# Side-chain swaps in a minibinder against thioredoxin

The target is thioredoxin from an unclassified Streptomyces.

Target sequence: MSTVRAITDDDFEEAVRSADRPVLVDFWAPWCGPCRAMGPILDAMAQAHEGRIDIVKVNLDESPQAAQRHGVSSIPALLLFSRGEVVTTLVGARPRTMIESAIADYL

Starting binder: GRSPEEEMEELQNFFIRLYLEIAARRKLRSRAQVEALKAILAQIRELFQRYEEFVREVGEENVDDEIVRERISRIRRALRRLARLARRQ

This is the structural model for those sequences.
């Protein structure tokens, strides 16, 4: 069962600044083939790391402002927020082990 | 030349940049201008989706090189048209 929540520009700041734990944000779009491949990976990670990290997704077609604010110019992109600040950025589709390795200090 | 995969990646990045620039300037445009741009944006999204579906259905090793190049060319032309319209407004 998936715990990856869709957020928009309207609730982005609350989702990343008010969170009690790190927030991994997936910037994606429906027309981006590699982006769709990330969905199952992030769903599995959300289940495996429940309670340690929040994983959310932002559809670029609906919510461009967060991407603009954080300099996202290529998708898929994963940005890890800790206490409201970006602490890790991964650009391009990645296997689960690479994603987990990149964010290991925050799990 | 570049492979079709490399070309598609470059075109996707170009589209993202144009889309974000258009979105950033949305308040500077009339409603009619925004709707015209939305129509072209929708067309480009569909072209990307159809390309992905085509490659997935036939498998990368089975695609006709000429068909792939024609589809990529169509996407590039649509993006150039979007860029011109976004600049004029």
């Amino acid at each position: 069962m998936s715990t990856v929540r869709a957020i928009t520009d309207d609730d982005f700041e609350e989702a990343v600044r008010s969170a009690d734990r790190p927030v991994l944000v997936d910037f994606w779009a429906p027309w981006c083939g590699p982006c769709r491949a990330m969905g199952p990976i992030l769903d599995a990670m959300a289940q495996a790391h429940e309670g340690r990290i929040d994983i959310v997704k932002v559809n670029l077609d609906e919510s461009p402002q967060a991407a603009q604010r954080h300099g996202v110019s290529s998708i898929p992109a994963l940005l890890l927020f800790s206490r409201g600040e970006v602490v890790t950025t991964l650009v391009g589709a990645r296997p689960r082990t690479m994603i987990e390795s990149a964010i290991a200090d925050y799990l | 030349g570049r492979s079709p995969e490399e070309e598609m990646e470059e075109l996707q990045n170009f589209f993202i940049r144009l889309y974000l620039e258009i979105a950033a300037r949305r308040k500077l445009r009339s409603r009619a201008q925004v709707e015209a741009l939305k129509a072209i944006l929708a067309q480009i999204r569909e072209l990307f989706q159809r390309y992905e579906e085509f490659v997935r259905e036939v498998g990368e090793e089975n695609v006709d090189d000429e068909i792939v190049r024609e589809r990529i060319s169509r996407i590039r032309r649509a993006l150039r048209r979007l860029a011109r319209l976004a600049r004029r407004q």

All structures and binding changes here are computed predictions, not experimental observations.

## L37M + Q49D

Versus the starting design, the L37M + Q49D variant is predicted to be a far weaker binder, and the model cannot place it reliably on the target. Both swaps lie in helix 2, where L37 has no lasting target contact and Q49 rests against the target's W31. A short, charged aspartate may suit that aromatic surface poorly, though neither swap is tested alone. The starting design remains the running best.

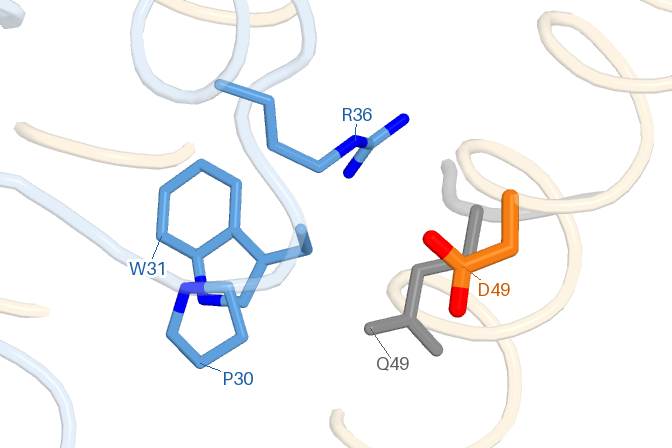
Q49D near target P30, W31 and R36, with the old side chain gray, the new one orange and target residues blue. These views use one predicted model apiece and draw its polar contacts as dashes; the text follows the consensus of the predictions, so the two can differ.

## R45A

Change: R45A. Predicted effect on the binder's hold on the target: much looser. R45, in helix 2, lies against the target's W31 and forms a salt bridge with its D61. Alanine offers neither the reach nor the charge, and no dependable binding pose remains. Arginine probably serves as an anchor here, and it stays.

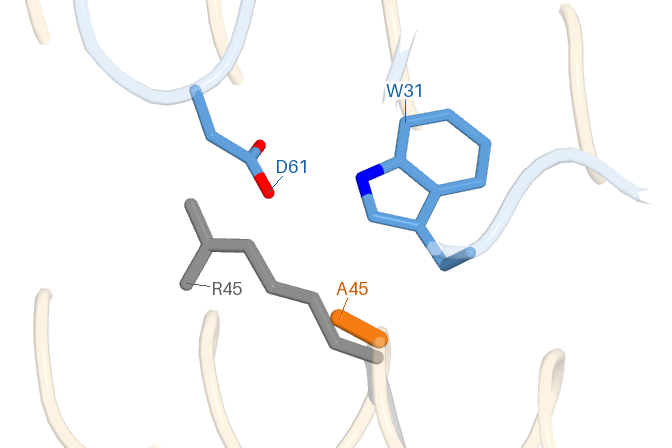
R45A laid onto the earlier design's pose, with target W31 and D61.

## Y19Q + E21D

Swap in Y19Q + E21D and the binder ends up stronger in the prediction. In helix 1, Y19 touches target L60, D61 and P64 and hydrogen-bonds to the backbone of L60 and D61, whereas Q19 only leans on L60. Position 21 makes no consistent contact before or after. The contacts do not explain the gain, but the pair enters the running best.

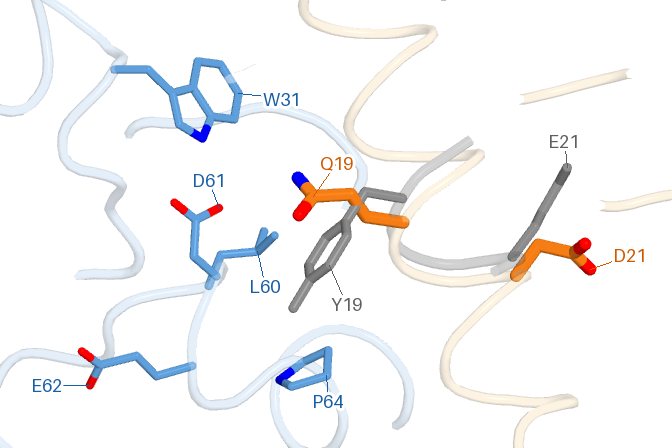
Y19Q + E21D, with target W31, L60, D61, E62 and P64.

## L20R

When introduced into this binder, L20R severely impairs predicted binding, leaving the pose uncertain. The binder's L20 sits against P64, A67 and Q68 on a target helix. Arginine is longer and charged, and this close, partly nonpolar patch may be unable to accommodate it. Leucine stays in the running best.

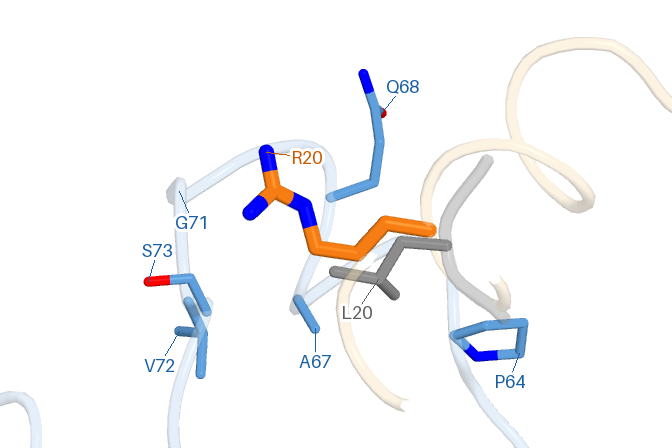
L20R, with target P64, A67, Q68, G71, V72 and S73.

## Q49Y

Taken on its own, Q49Y appears to favor binding in the model. Glutamine at this helix 2 position touches only the target's W31, while tyrosine reaches R36 as well. A broad aromatic ring plausibly covers more of the tryptophan and offers a surface for the arginine. Y49 joins the running best.

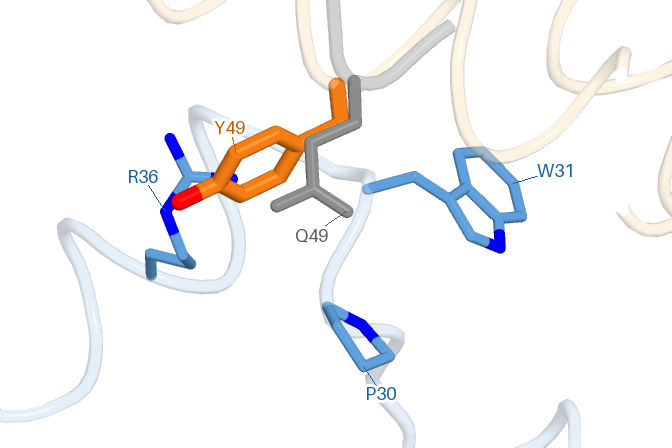
Q49Y, with target P30, W31 and R36.

## F48Y + Y49N + E53K

Versus the running best, the F48Y + Y49N + E53K variant is predicted to bind far more weakly, with no trustworthy pose. F48 and Y49 both contact the target's W31, and Y49 also touches its R36, with which E53 forms a salt bridge. The swaps add a hydroxyl near the tryptophan, remove a ring, and put a positive charge near the arginine. Any of these could be costly, and none is carried forward.

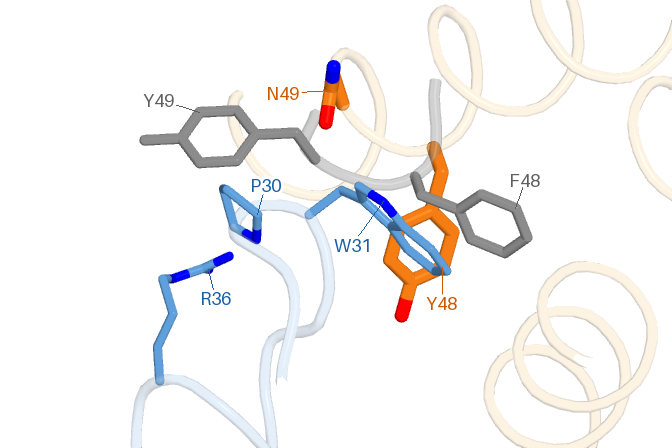
Y49N and F48Y, with target P30, W31 and R36.

## F14A

Change: F14A. Predicted effect on the binder's hold: neither appreciably tighter nor looser. Although position 14 belongs to helix 1, neither phenylalanine nor alanine there keeps contact with the target, which probably explains why the ring is dispensable. The running best keeps F14.

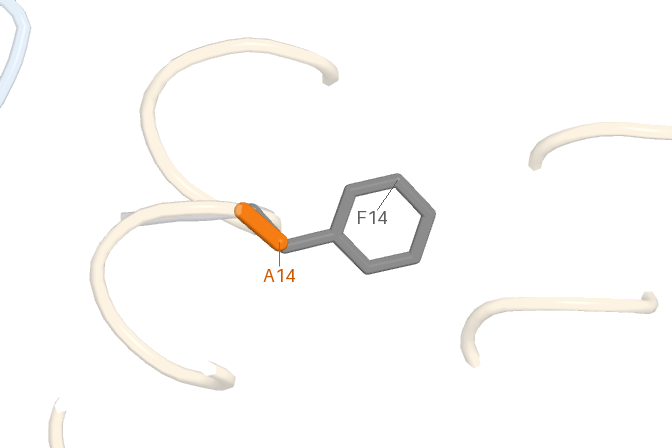
F14A, with no target residue close enough to be drawn.

## N13S + L20G + E52D

Swap in N13S + L20G + E52D and the predicted result is a stronger binder. N13 hydrogen-bonds to the target's S74, whereas S13 touches S73 and bonds to its backbone. G20 only grazes target P64 and Q68, giving up leucine's fuller contact and the backbone hydrogen bond to Q68. In helix 2, E52 rests on target G33, while D52 forms a salt bridge with R36.

Along helix 1, R17 now meets target S73, D21 hydrogen-bonds to Q68 and A23 touches Q65, although I16 loses S74. Removing leucine's bulk may let the helix settle differently, but the credit cannot be divided. All three swaps enter the running best.

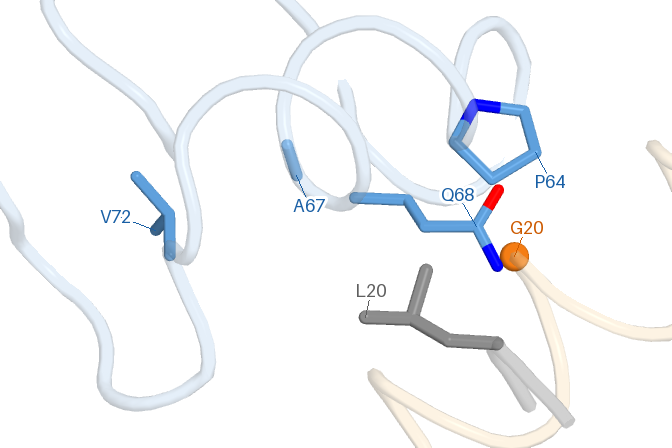
L20G, with target P64, A67, Q68 and V72.

## I16V + Q19N + F48N

When introduced together, I16V + Q19N + F48N greatly impair predicted binding. V16 retains isoleucine's contacts with target W31, L60 and S73 but misses the target's I75. Q19, which by now hydrogen-bonds to target D61, gives way to an asparagine that bonds to the L60 backbone and touches P64. N48 still meets W31, but with a small amide in place of a ring.

The binder's R45 also loses W31, while Y49 gains target P30. Thinner nonpolar coverage around the tryptophan is a plausible cause of the decline. The running best is unchanged.

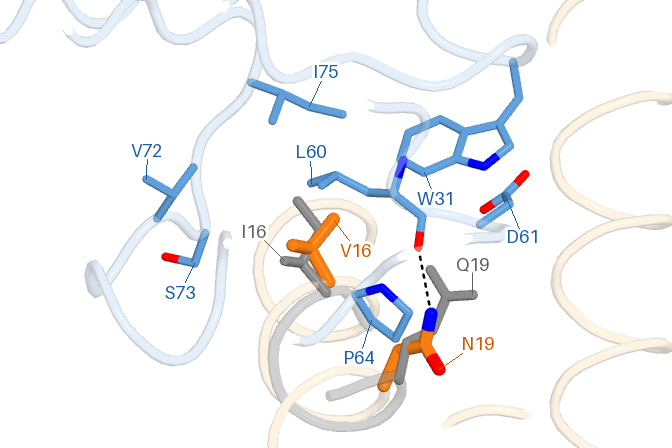
I16V and Q19N, with target W31, L60, D61, P64, V72, S73 and I75.

## F48L + R56Y

Taken as a pair, F48L + R56Y appears roughly binding-neutral in the model. Leucine preserves the contact with target W31. Y56 removes a positive charge near the target's R36 but finds no lasting contact itself. Meanwhile Y49 gains target P30, and D52 hydrogen-bonds to the G33 backbone.

Position 48 may need nonpolar bulk more than a ring, although the two swaps could offset each other. Neither is kept.

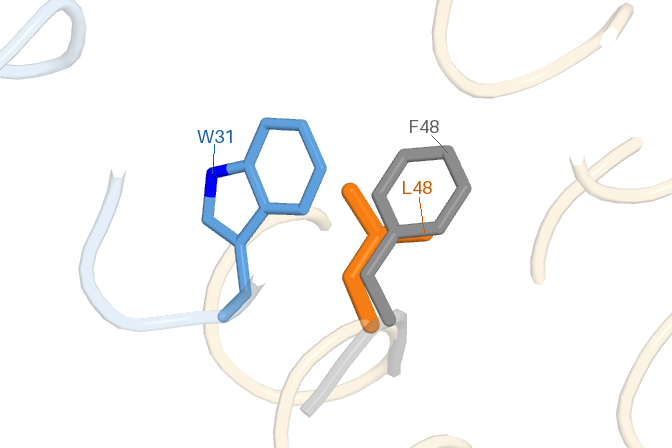
F48L, with target W31.

## G20H

Versus the running best, the G20H variant is expected to be a much weaker binder. Histidine presses against target Q68, which glycine only brushes. Q12 and D52 gain hydrogen bonds to the backbone of target I75 and G33, respectively, but I16 loses W31, R17 loses S73, and Q19 loses its bond to D61.

The ring seems to shift helix 1 out of place. Since leucine was tolerated earlier and arginine was not, bulky polar side chains may be the particular problem. G20 stays.

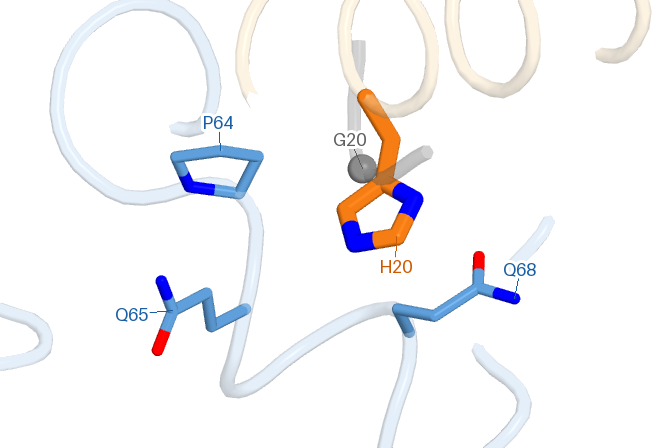
G20H, with target P64, Q65 and Q68.

## E7Q

Change: E7Q. Computed effect on the binder's hold: essentially none. Position 7, early in helix 1, has no persistent target contact with either side chain, so its charge probably matters little. The running best retains E7.

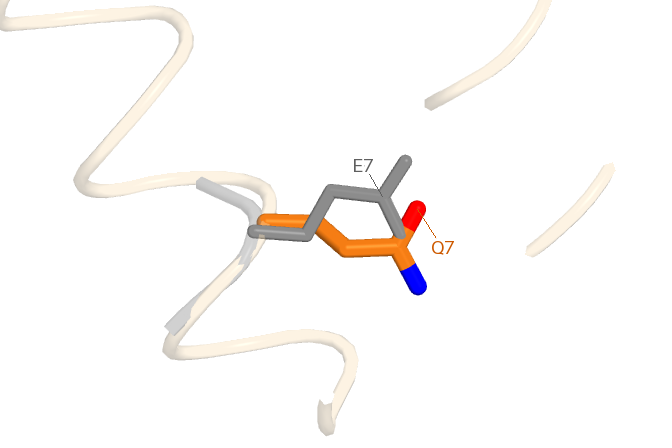
E7Q, with no target residue near enough to show.

## R45K + R56M

Swap in R45K + R56M and the binder ends up weaker, by prediction. Lysine keeps the contact with target W31 and the salt bridge with D61, but lacks the hydrogen bond that arginine makes to the D61 backbone. M56 removes the like charge near target R36 without engaging the target.

In helix 1, Q12 gains hydrogen bonds to target S74 and I75, and I16 trades W31 for S74, while R17 loses S73 and Q19 loses D61. Positive charge alone may not replace arginine's branched hydrogen-bonding group, though M56 could share the blame. Both arginines stay.

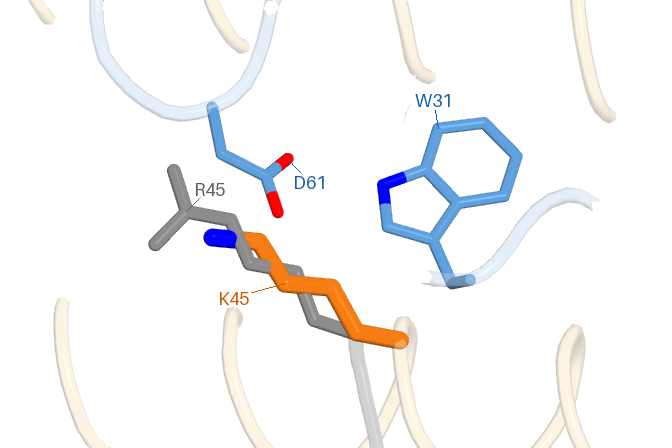
R45K, with target W31 and D61.

## I75T

When introduced into this binder, I75T has little effect on predicted binding. This is the binder's own I75, in helix 3, and neither side chain engages the target. Elsewhere, Q19 gains target P64 and a bond to the L60 backbone, while D21 loses Q68 and A23 loses Q65. These shifts may balance out, and the swap is not adopted.

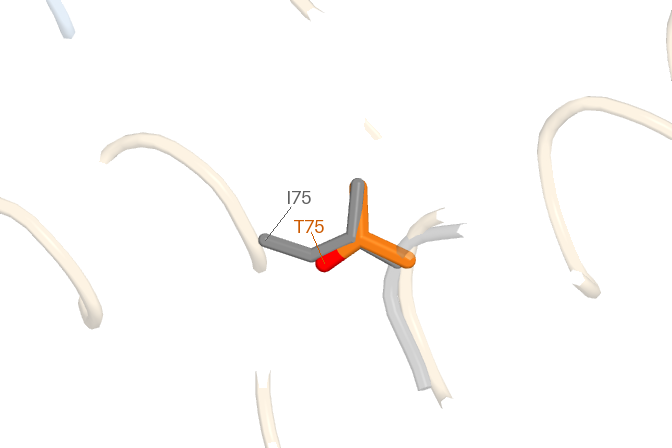
Binder swap I75T, with no target residue close enough to be drawn.

## D52N

Taken on its own, D52N appears to disfavor binding in the model. Asparagine has nearly the shape of aspartate but no charge, and the salt bridge with target R36 gives way to a hydrogen bond with the W31 backbone. The binder's E53 pairs with R36 instead, apparently without making up the loss. This suggests that the charge at 52 matters, and D52 stays.

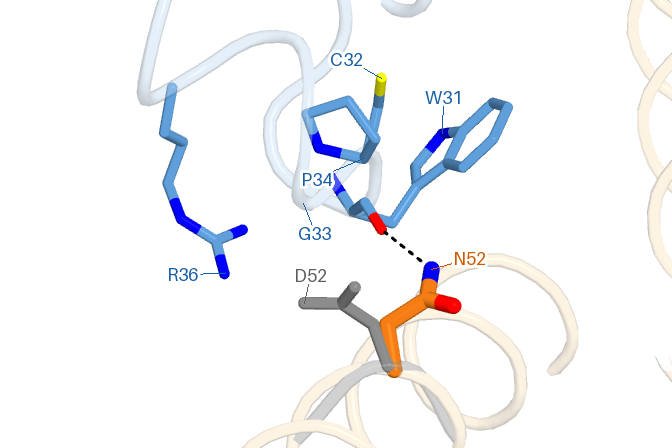
D52N, with target W31, C32, G33, P34 and R36.

## F15L + R17S

Versus the running best, the F15L + R17S variant is predicted to be the weaker binder. L15 still touches target W31, but S17 gives up arginine's contact with S73 and only skims Q68. Q12 gains hydrogen bonds to target S74 and I75, yet I16 loses W31, Q19 loses D61 and A23 loses Q65. The smaller side chains may support helix 1 less well, and neither is kept.

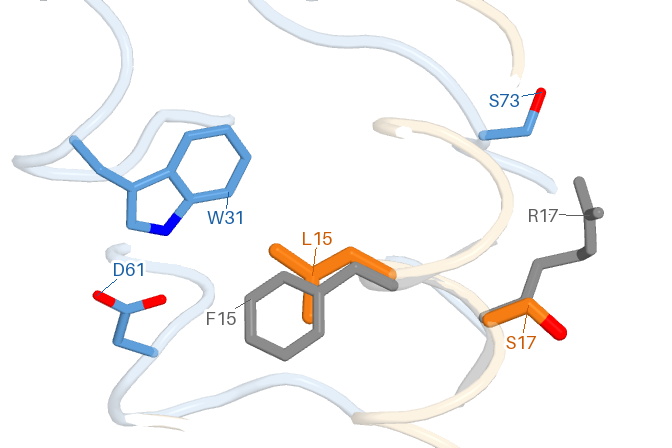
F15L + R17S, with target W31, D61 and S73.

## The final design and what the target wants

The best design overall carries N13S, Y19Q, L20G, E21D, Q49Y and E52D. It is predicted to bind far better than the start, with a confidently modelled interface.

Final binder: GRSPEEEMEELQSFFIRLQGDIAARRKLRSRAQVEALKAILAQIRELFYRYDEFVREVGEENVDDEIVRERISRIRRALRRLARLARRQ

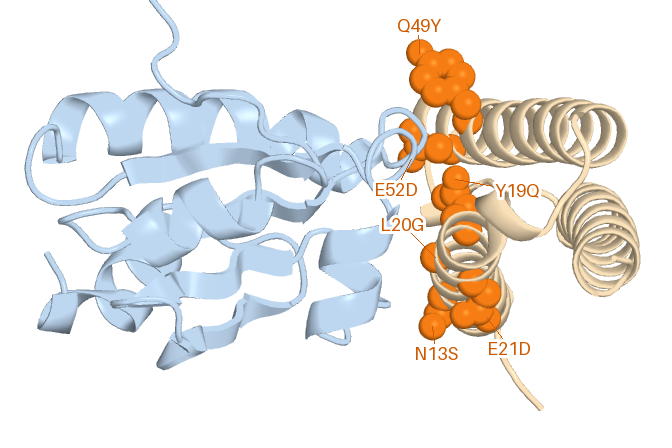
The final complex, with the target pale blue, the binder pale orange and side chains that differ from the start as orange spheres.

The predictions favor a binder that surrounds the target's W31, here with Q12, F15, I16, R45, F48 and Y49. Substantial nonpolar side chains seem to suit 15, 16 and 48, and tyrosine improves on glutamine at 49. Flanking this core, the model prefers arginine at 45 for target D61 and aspartate at 52 for target R36.

Along helix 1, the favored arrangement has S13 and R17 against target S73, Q19 bonded to D61, D21 bonded to Q68, and glycine at 20, although these residues were adopted or tested in combinations. Positions 7, 14 and 75 tolerate the swaps tried, and removing the like charge at 56 shows no benefit in the pairs tested.

The predictions argue against arginine or histidine at 20, alanine at 45 and loss of the charge at 52. Less certainly, they also argue against small polar residues at 48 and 49, where the binder covers the target's tryptophan.